Interviewer: The target is the bacterial mRNA interferase RelE/StbE: MPFEILYHPDVKLYDLQNIDKKTREKIKNVIEKRLRVAPQHYGKPLRKTLKGYWKLRVGDYRVVFKISGDEIWILGIIHRKDVY

The starting binder is a nanobody: QVQLVESGGGSVQAGGSLRLSCAASGYTYSIEWMGWFRQAPGKEREGVAALITGGGSTYYADSVKGRFTVSLDNAKNTVYLQMNSLKPEDTALYYCAAGRPIVPPGSGYFRIHYWGQGTQVTVSA

Here is the predicted structure of the unmutated complex.
């Protein structure tokens, strides 16, 4: 079965507010199509943090997510210019 | 709920130094990282330096490593950026930013909850 996609509340409250509707729809479609079925294939693990944290590149954005059992938590959607 | 106020910008000749300050006020318990971004005219904003307010981790852009140092006075909720060996390429509007990490500390993925208004740094040849 595919993974269940869950969005951290801060993604809706903060991250998405600064992203236009067309780009939000593109990012959501990529998340639902790629991460629901093959998160470890499309994502790259984050280094220098606890295991289970990943990123997915969607254009100029990075989707930060956590894999926990059958769930994927979308933790952040951050423009590459705002990443250190 | 939180205000960030930058100070310390100005004009300096290449090779000089400046120290930027950013004081946070309000509900500062919500702040777990603080740092600096910059944007030069006609360029995309970029991260410069950041730290975790609880200690341990600092982050620097490659272009400033060894020249800039970020530090924190926790008692004053004030982050500093010591900028040494300044170059004309460092000319930019410098913004303070703060918020919470998106993942446990160790990576450079931070949610920016608050922005300052910016302070100008101009480095002449």
């Amino acid at each position: 079965m595919p993974f269940e996609i869950l969005y951290h509340p801060d993604v809706k409250l903060y991250d998405l507010q600064n992203i236009d509707k067309k780009t939000r729809e593109k990012i959501k479609n990529v998340i639902e199509k790629r991460l629901r079925v093959a998160p470890q294939h499309y994502g790259k693990p984050l280094r220098k943090t606890l295991k289970g944290y990943w990123k997915l590149r969607v254009g100029d954005y990075r989707v930060v997510f956590k894999i926990s059992g059958d769930e994927i938590w979308i933790l952040g959607i951050i423009h590459r210019k705002d990443v250190y | 709920q939180v205000q960030l106020v930058e100070s310390g910008g100005g004009s300096v000749q290449a090779g000089g130094s400046l120290r930027l300050s950013c004081a946070a006020s309000g509900y500062t318990y919500s702040i777990e990282w603080m740092g600096w971004f910059r944007q030069a005219p006609g360029k995309e904003r970029e991260g410069v330096a950041a730290l975790i307010t609880g200690g341990g981790s600092t982050y620097y852009a490659d272009s400033v490593k060894g020249r800039f140092t970020v530090s924190l006075d926790n008692a004053k909720n004030t982050v500093y950026l010591q900028m040494n060996s300044l170059k004309p390429e460092d000319t930019a509007l410098y913004y303070c930013a703060a918020g919470r990490p998106i993942v446990p500390p160790g990576s450079g993925y931070f949610r920016i909850h608050y922005w300052g208004q910016g302070t100008q740094v101009t480095v002449s040849a």

Where do they meet?

Designer: With each chain numbered sequentially, the target site includes helical residues D10, Y14 and D15, a strand surface around V64, L75 and I78, the loop from L46 to L50, and the tail ending in Y84. The nanobody meets it through CDR3, the framework and parts of CDR1 and CDR2. All structures and outcomes here are model predictions, so experiments might show something different.

Interviewer: How does the starting design respond to G35W+P105Q?

Designer: The pair is predicted to be severely damaging. G35 in CDR1 originally grazes target Y84, and P105 in CDR3 brushes target K48 and T49. The variant has no reliable pose. Tryptophan may crowd the target's tail, but the two effects cannot be separated.

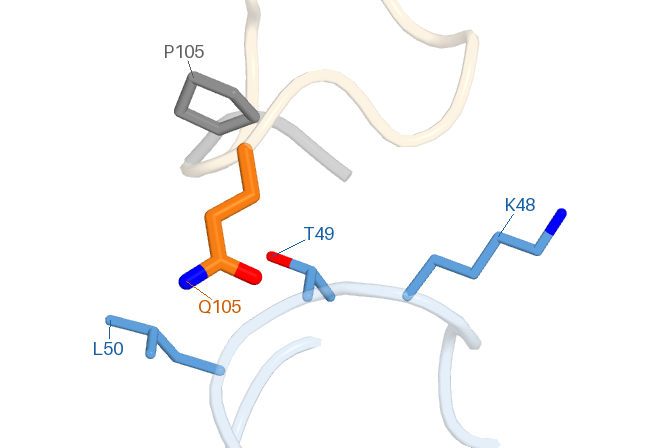
Close-up of P105Q near target K48, T49 and L50, with the old side chain gray, the new one orange and target residues blue. Only one of the repeated predictions is pictured each time, with dashes for its possible hydrogen bonds; the discussion ignores those that don't recur across predictions.

Interviewer: What about G35S+P104Q?

Designer: By the model, this variant is far less likely to bind, and its placement is uncertain. P104 in CDR3 normally rests against target L50 and Y53 while making a backbone hydrogen bond to T49. Glutamine gives up that rigid, nonpolar ring, though replacing G35 could also be responsible.

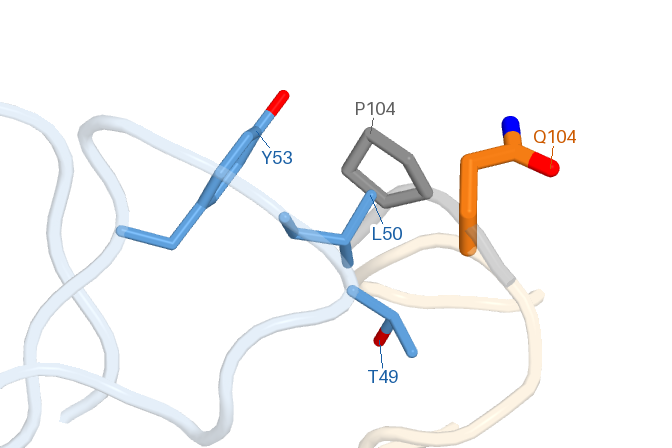
Close-up of P104Q with target T49, L50 and Y53.

Interviewer: And R111Y, in CDR3?

Designer: It is predicted to be damaging. R111 lies against target Y14, forms salt bridges with D10 and D15, and hydrogen-bonds to the L75 backbone. Tyrosine instead meets target V64, I78 and V83 in a shifted pose. Binder R100 picks up D15, but binder W33 and W36 lose target Y84. The new hydrophobic contacts apparently cannot make up for those losses.

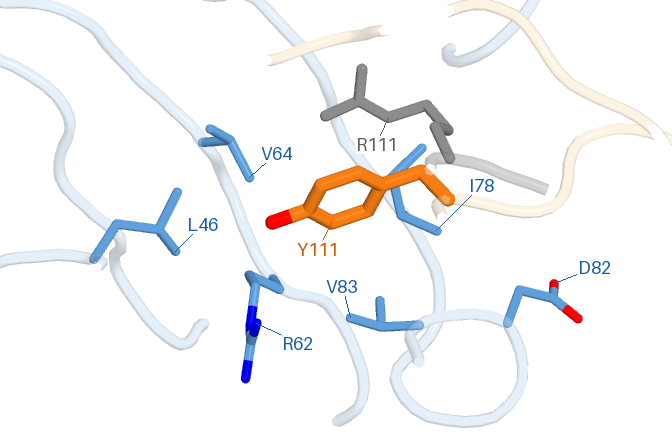
Overlay of R111Y with target V64, I78 and V83.

Interviewer: What does P105L do?

Designer: The model makes this variant more likely to bind, and it becomes the working design. Where proline only skims the target loop, leucine settles against T49. Binder V103 also reaches T49, and binder S107 gains a hydrogen bond to the target's R47 backbone, although binder I102 loses target G76. Removing proline's constraint may let CDR3 fit this loop better.

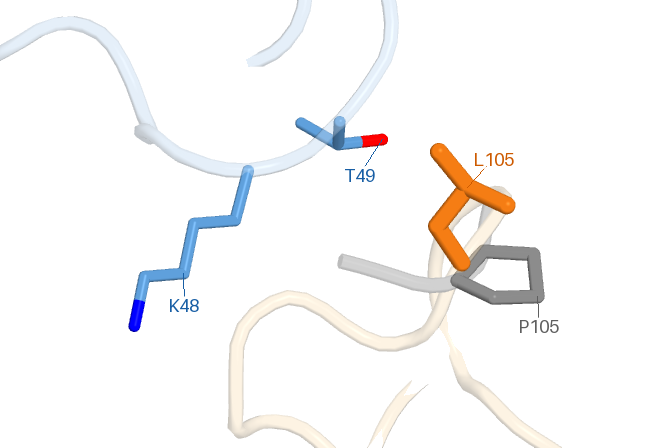
Close-up of P105L with target K48 and T49.

Interviewer: On that background, how does Y109R+R111Y fare?

Designer: Heavy damage is predicted. Y109 in CDR3 normally nestles among target L46, R62, V64 and V83, whereas arginine ends up near the similarly positive target K55. Y111 again trades the aspartates for hydrophobic neighbors, the pose moves, and contacts with the target's tail are lost. Charge repulsion plausibly compounds the loss of R111.

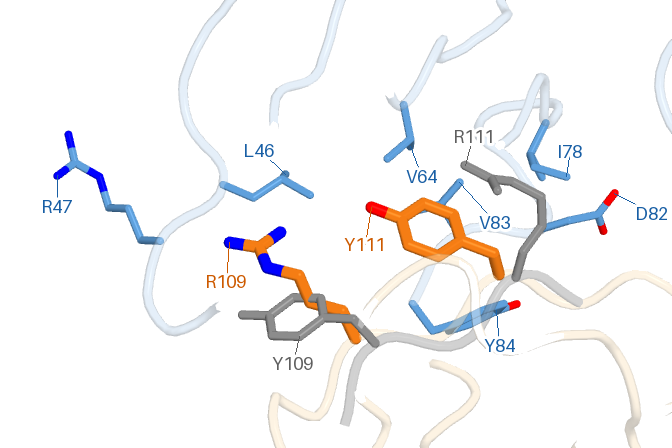
Overlay of Y109R+R111Y with target L46, V64, I78 and V83.

Interviewer: Suppose the pair is G108W+R111Y.

Designer: Binding becomes much less likely, by the model, and no dependable pose emerges. G108 in CDR3 ordinarily shares a backbone hydrogen bond with target Y84. A large ring could disturb that close approach, while R111's salt bridges are removed as well.

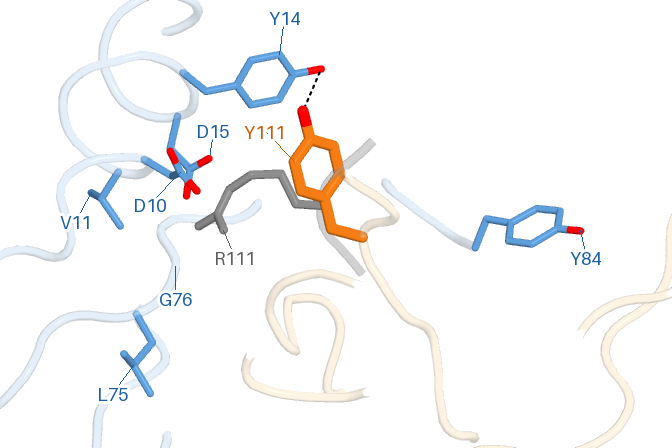
Close-up of R111Y with target D10, Y14, D15 and L75.

Interviewer: How about S107T?

Designer: This is predicted to be strongly damaging. S107 in CDR3 touches target T49 and hydrogen-bonds to the R47 backbone. Threonine leans on target L46 and R47 without that bond, and binder V103 and P104 lose their links to T49. One added methyl group seems enough to upset the fit along this loop.

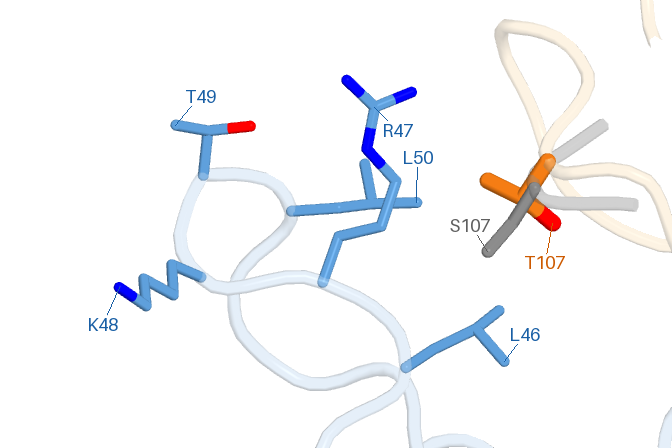
Close-up of S107T with target L46, R47 and T49.

Interviewer: What happens with G108F alone?

Designer: The variant is much less likely to bind, according to the model. Phenylalanine keeps the backbone bond to target Y84 and adds side-chain contact with it. However, binder E44 and R45 stop pressing against target K81, and binder V103 leaves T49. These shifts don't fully explain so large a drop, but CDR3 may need glycine's compactness or backbone freedom here.

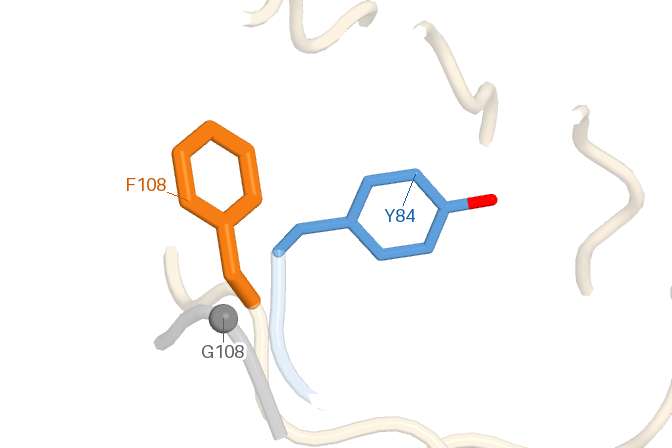
Close-up of G108F with target Y84.

Interviewer: And H113K?

Designer: It is predicted to be tolerated, with essentially no difference, so the working design keeps histidine. Both side chains lie against target Y14 at this CDR3 position. Lysine's hydrocarbon stretch can presumably cover the aromatic ring about as well.

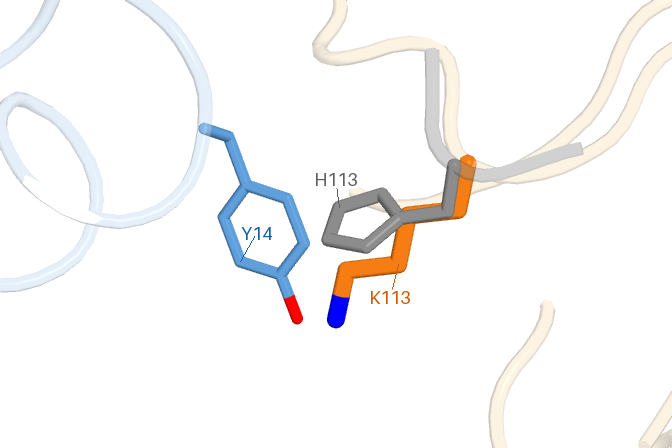
Close-up of H113K with target Y14.

Interviewer: What is the outcome for Y109W?

Designer: The model finds it very damaging. Tryptophan retains tyrosine's target neighbors, L46, R62, V64 and V83, and also reaches K55. Yet binder V103 and P104 lose their hold on target T49, and binder E44 slips off K81. The bigger ring may fit only by displacing other parts of the interface.

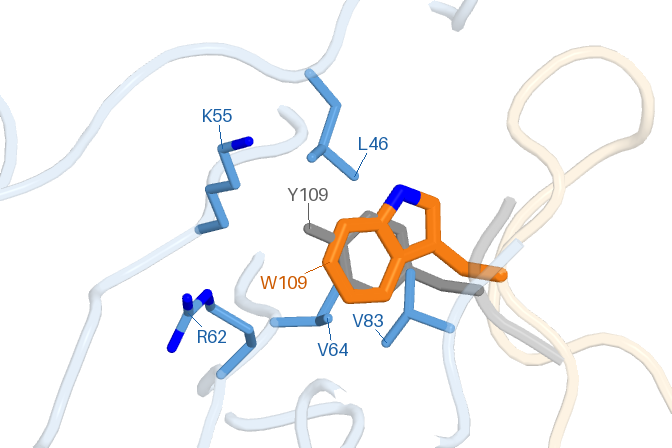
Close-up of Y109W with target L46, K55, R62, V64 and V83.

Interviewer: What about R111P?

Designer: This variant is far less likely to bind, and the model cannot place it with confidence. Proline has no charge for target D10 and D15 and no side-chain donor for the L75 backbone. Together with R111Y, it suggests that this spot needs arginine's reach and positive charge, although proline could also distort CDR3.

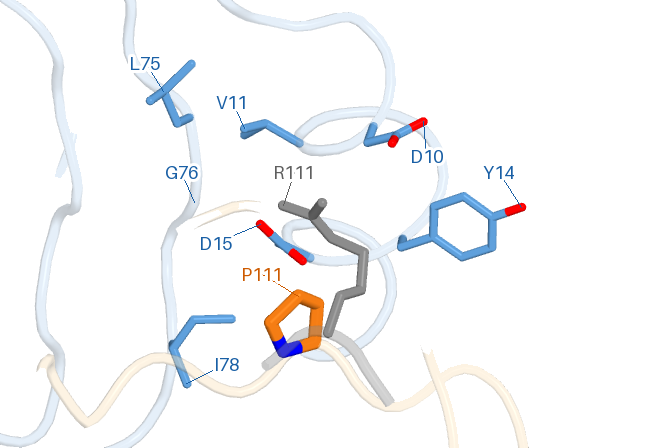
Overlay of R111P with target D10, Y14, D15 and L75.

Interviewer: How does V103L+I112V turn out?

Designer: The prediction is severe damage, with no trustworthy pose. Both positions are in CDR3, where V103 sits among target L46, T49 and Y53, and I112 contacts target D82. The changes preserve hydrophobicity, so shape is the likelier problem, but either one could be the cause.

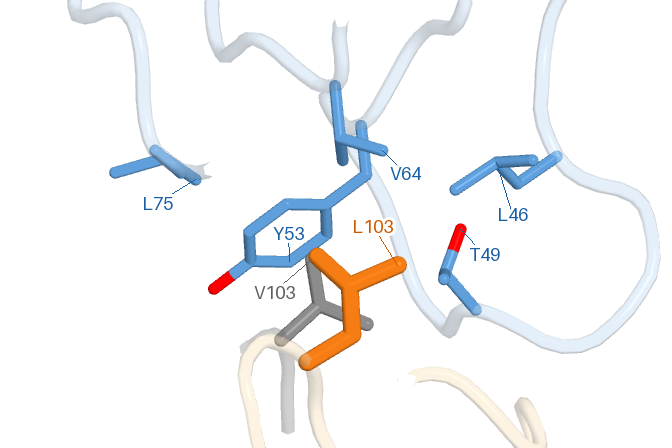
Close-up of V103L with target L46, T49 and Y53.

Interviewer: And V103G+P104V?

Designer: By the model, binding is again much less likely. Glycine gives up valine's snug fit and only brushes target Y53 and L75. V104 still meets target L50 and Y53 but lacks the backbone bond to T49. Binder L105 and S107 lose contacts with the same target loop, suggesting that this stretch of CDR3 works as a unit.

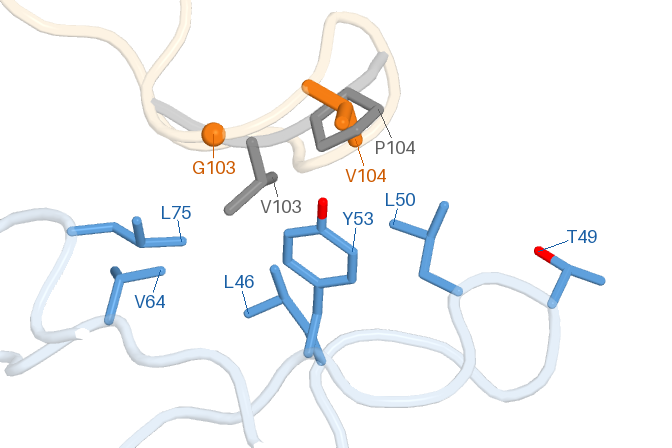
Close-up of V103G+P104V with target L46, T49, L50 and Y53.

Interviewer: What comes of P104K+Y109F?

Designer: They are predicted to be highly damaging together, and the pose is unresolved. Lysine replaces the proline beside target L50 and Y53, bringing positive charge toward an already basic loop. Phenylalanine removes the hydroxyl from the ring near target R62. This pair cannot tell us whether that hydroxyl matters by itself.

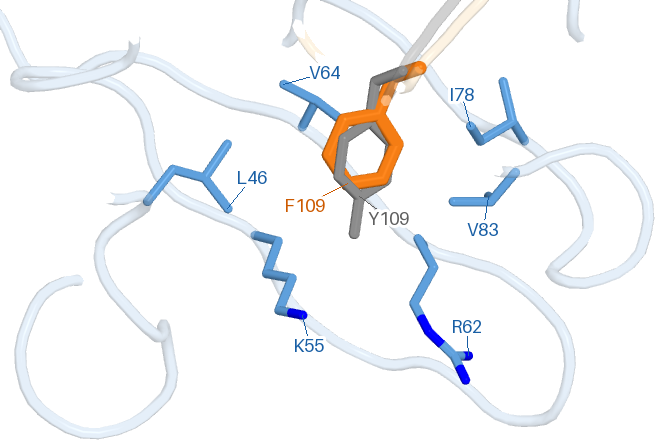
Close-up of Y109F with target L46, K55, R62 and V64.

Interviewer: What does Y109Q do on its own?

Designer: It leaves the nanobody far less likely to bind, with no convincing modelled pose. Glutamine can form hydrogen bonds but offers no broad ring to target L46, V64 and V83. Since tryptophan also fares badly, the pocket appears to favor an aromatic group of about tyrosine's size.

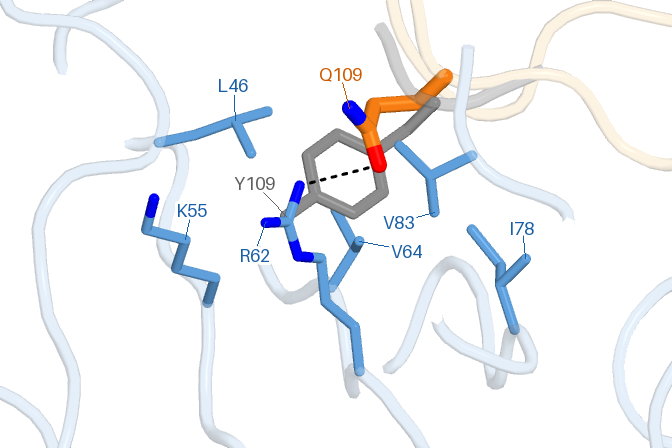
Close-up of Y109Q with target L46, R62, V64 and V83.

Interviewer: How about W33F+L105N?

Designer: The combination is predicted to be advantageous, and both changes enter the working design. In CDR1, phenylalanine maintains tryptophan's contact with target Y84 using a smaller ring. Asparagine gives up leucine's contact with target T49 and only grazes K48. The contacts don't explain the gain, and neither change can take sole credit. Evidently position 105 can do without a hydrophobic side chain.

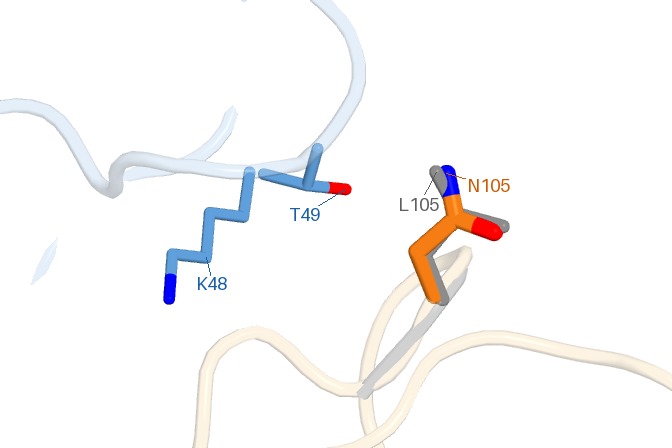
Close-up of L105N with target K48 and T49.

Interviewer: With those in place, what about A50I+I112A?

Designer: The model predicts major damage. A50 in CDR2 normally sits against target Y84, while I112 by now only skims target D82. Neither replacement keeps a stable target contact. The pose shifts, and in the framework W36 loses its backbone bond to Y84 and F37 loses both D82 and Y84. Isoleucine may crowd the tail, or alanine may leave CDR3 poorly supported.

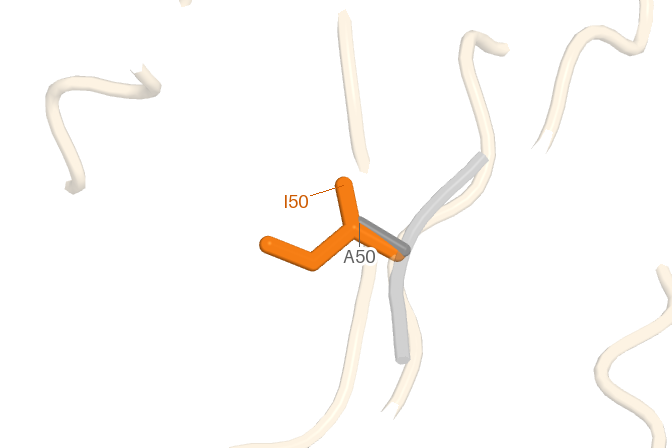
Overlay of A50I, with no target residues drawn.

Interviewer: Which design comes out best overall?

Designer: The one carrying W33F+P105N relative to the start. It has a confidently predicted interface and is far more likely to bind than the starting nanobody, by the model.

Its sequence is: QVQLVESGGGSVQAGGSLRLSCAASGYTYSIEFMGWFRQAPGKEREGVAALITGGGSTYYADSVKGRFTVSLDNAKNTVYLQMNSLKPEDTALYYCAAGRPIVPNGSGYFRIHYWGQGTQVTVSA

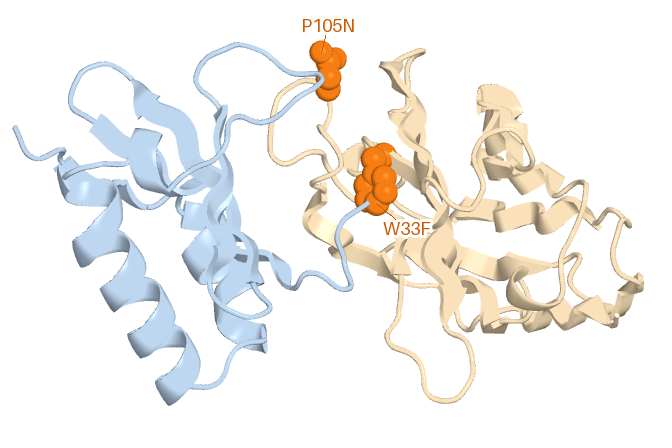
The whole final complex, with the target pale blue, the binder pale orange and side chains that differ from the start as orange spheres.

Interviewer: So what does this target want from a binder?

Designer: The predictions favor enclosing target Y84 with aromatic binder residues F33, F37 and F110, beside small A50 and backbone bonds from W36, A49 and G108. Framework E44 and R45 complement the charges of target R80 and D82. In CDR3, the clearest preferences are arginine at 111 for target D10 and D15, tyrosine at 109 for the pocket around L46 and V64, serine at 107 for the R47 backbone, and glycine at 108. Binder I102, V103 and P104 supply nonpolar surface, though 102 is never varied and the others change only in pairs.

Position 105 has room to vary, with leucine or asparagine appearing in the favored designs, and 113 accepts lysine. The predictions argue against extra bulk at 107 through 109 and against removing the charge at 111, and more tentatively against enlarging 35 or 50. A new contact seems to be worth little when it loosens the hold on the target's tail or its T49 loop.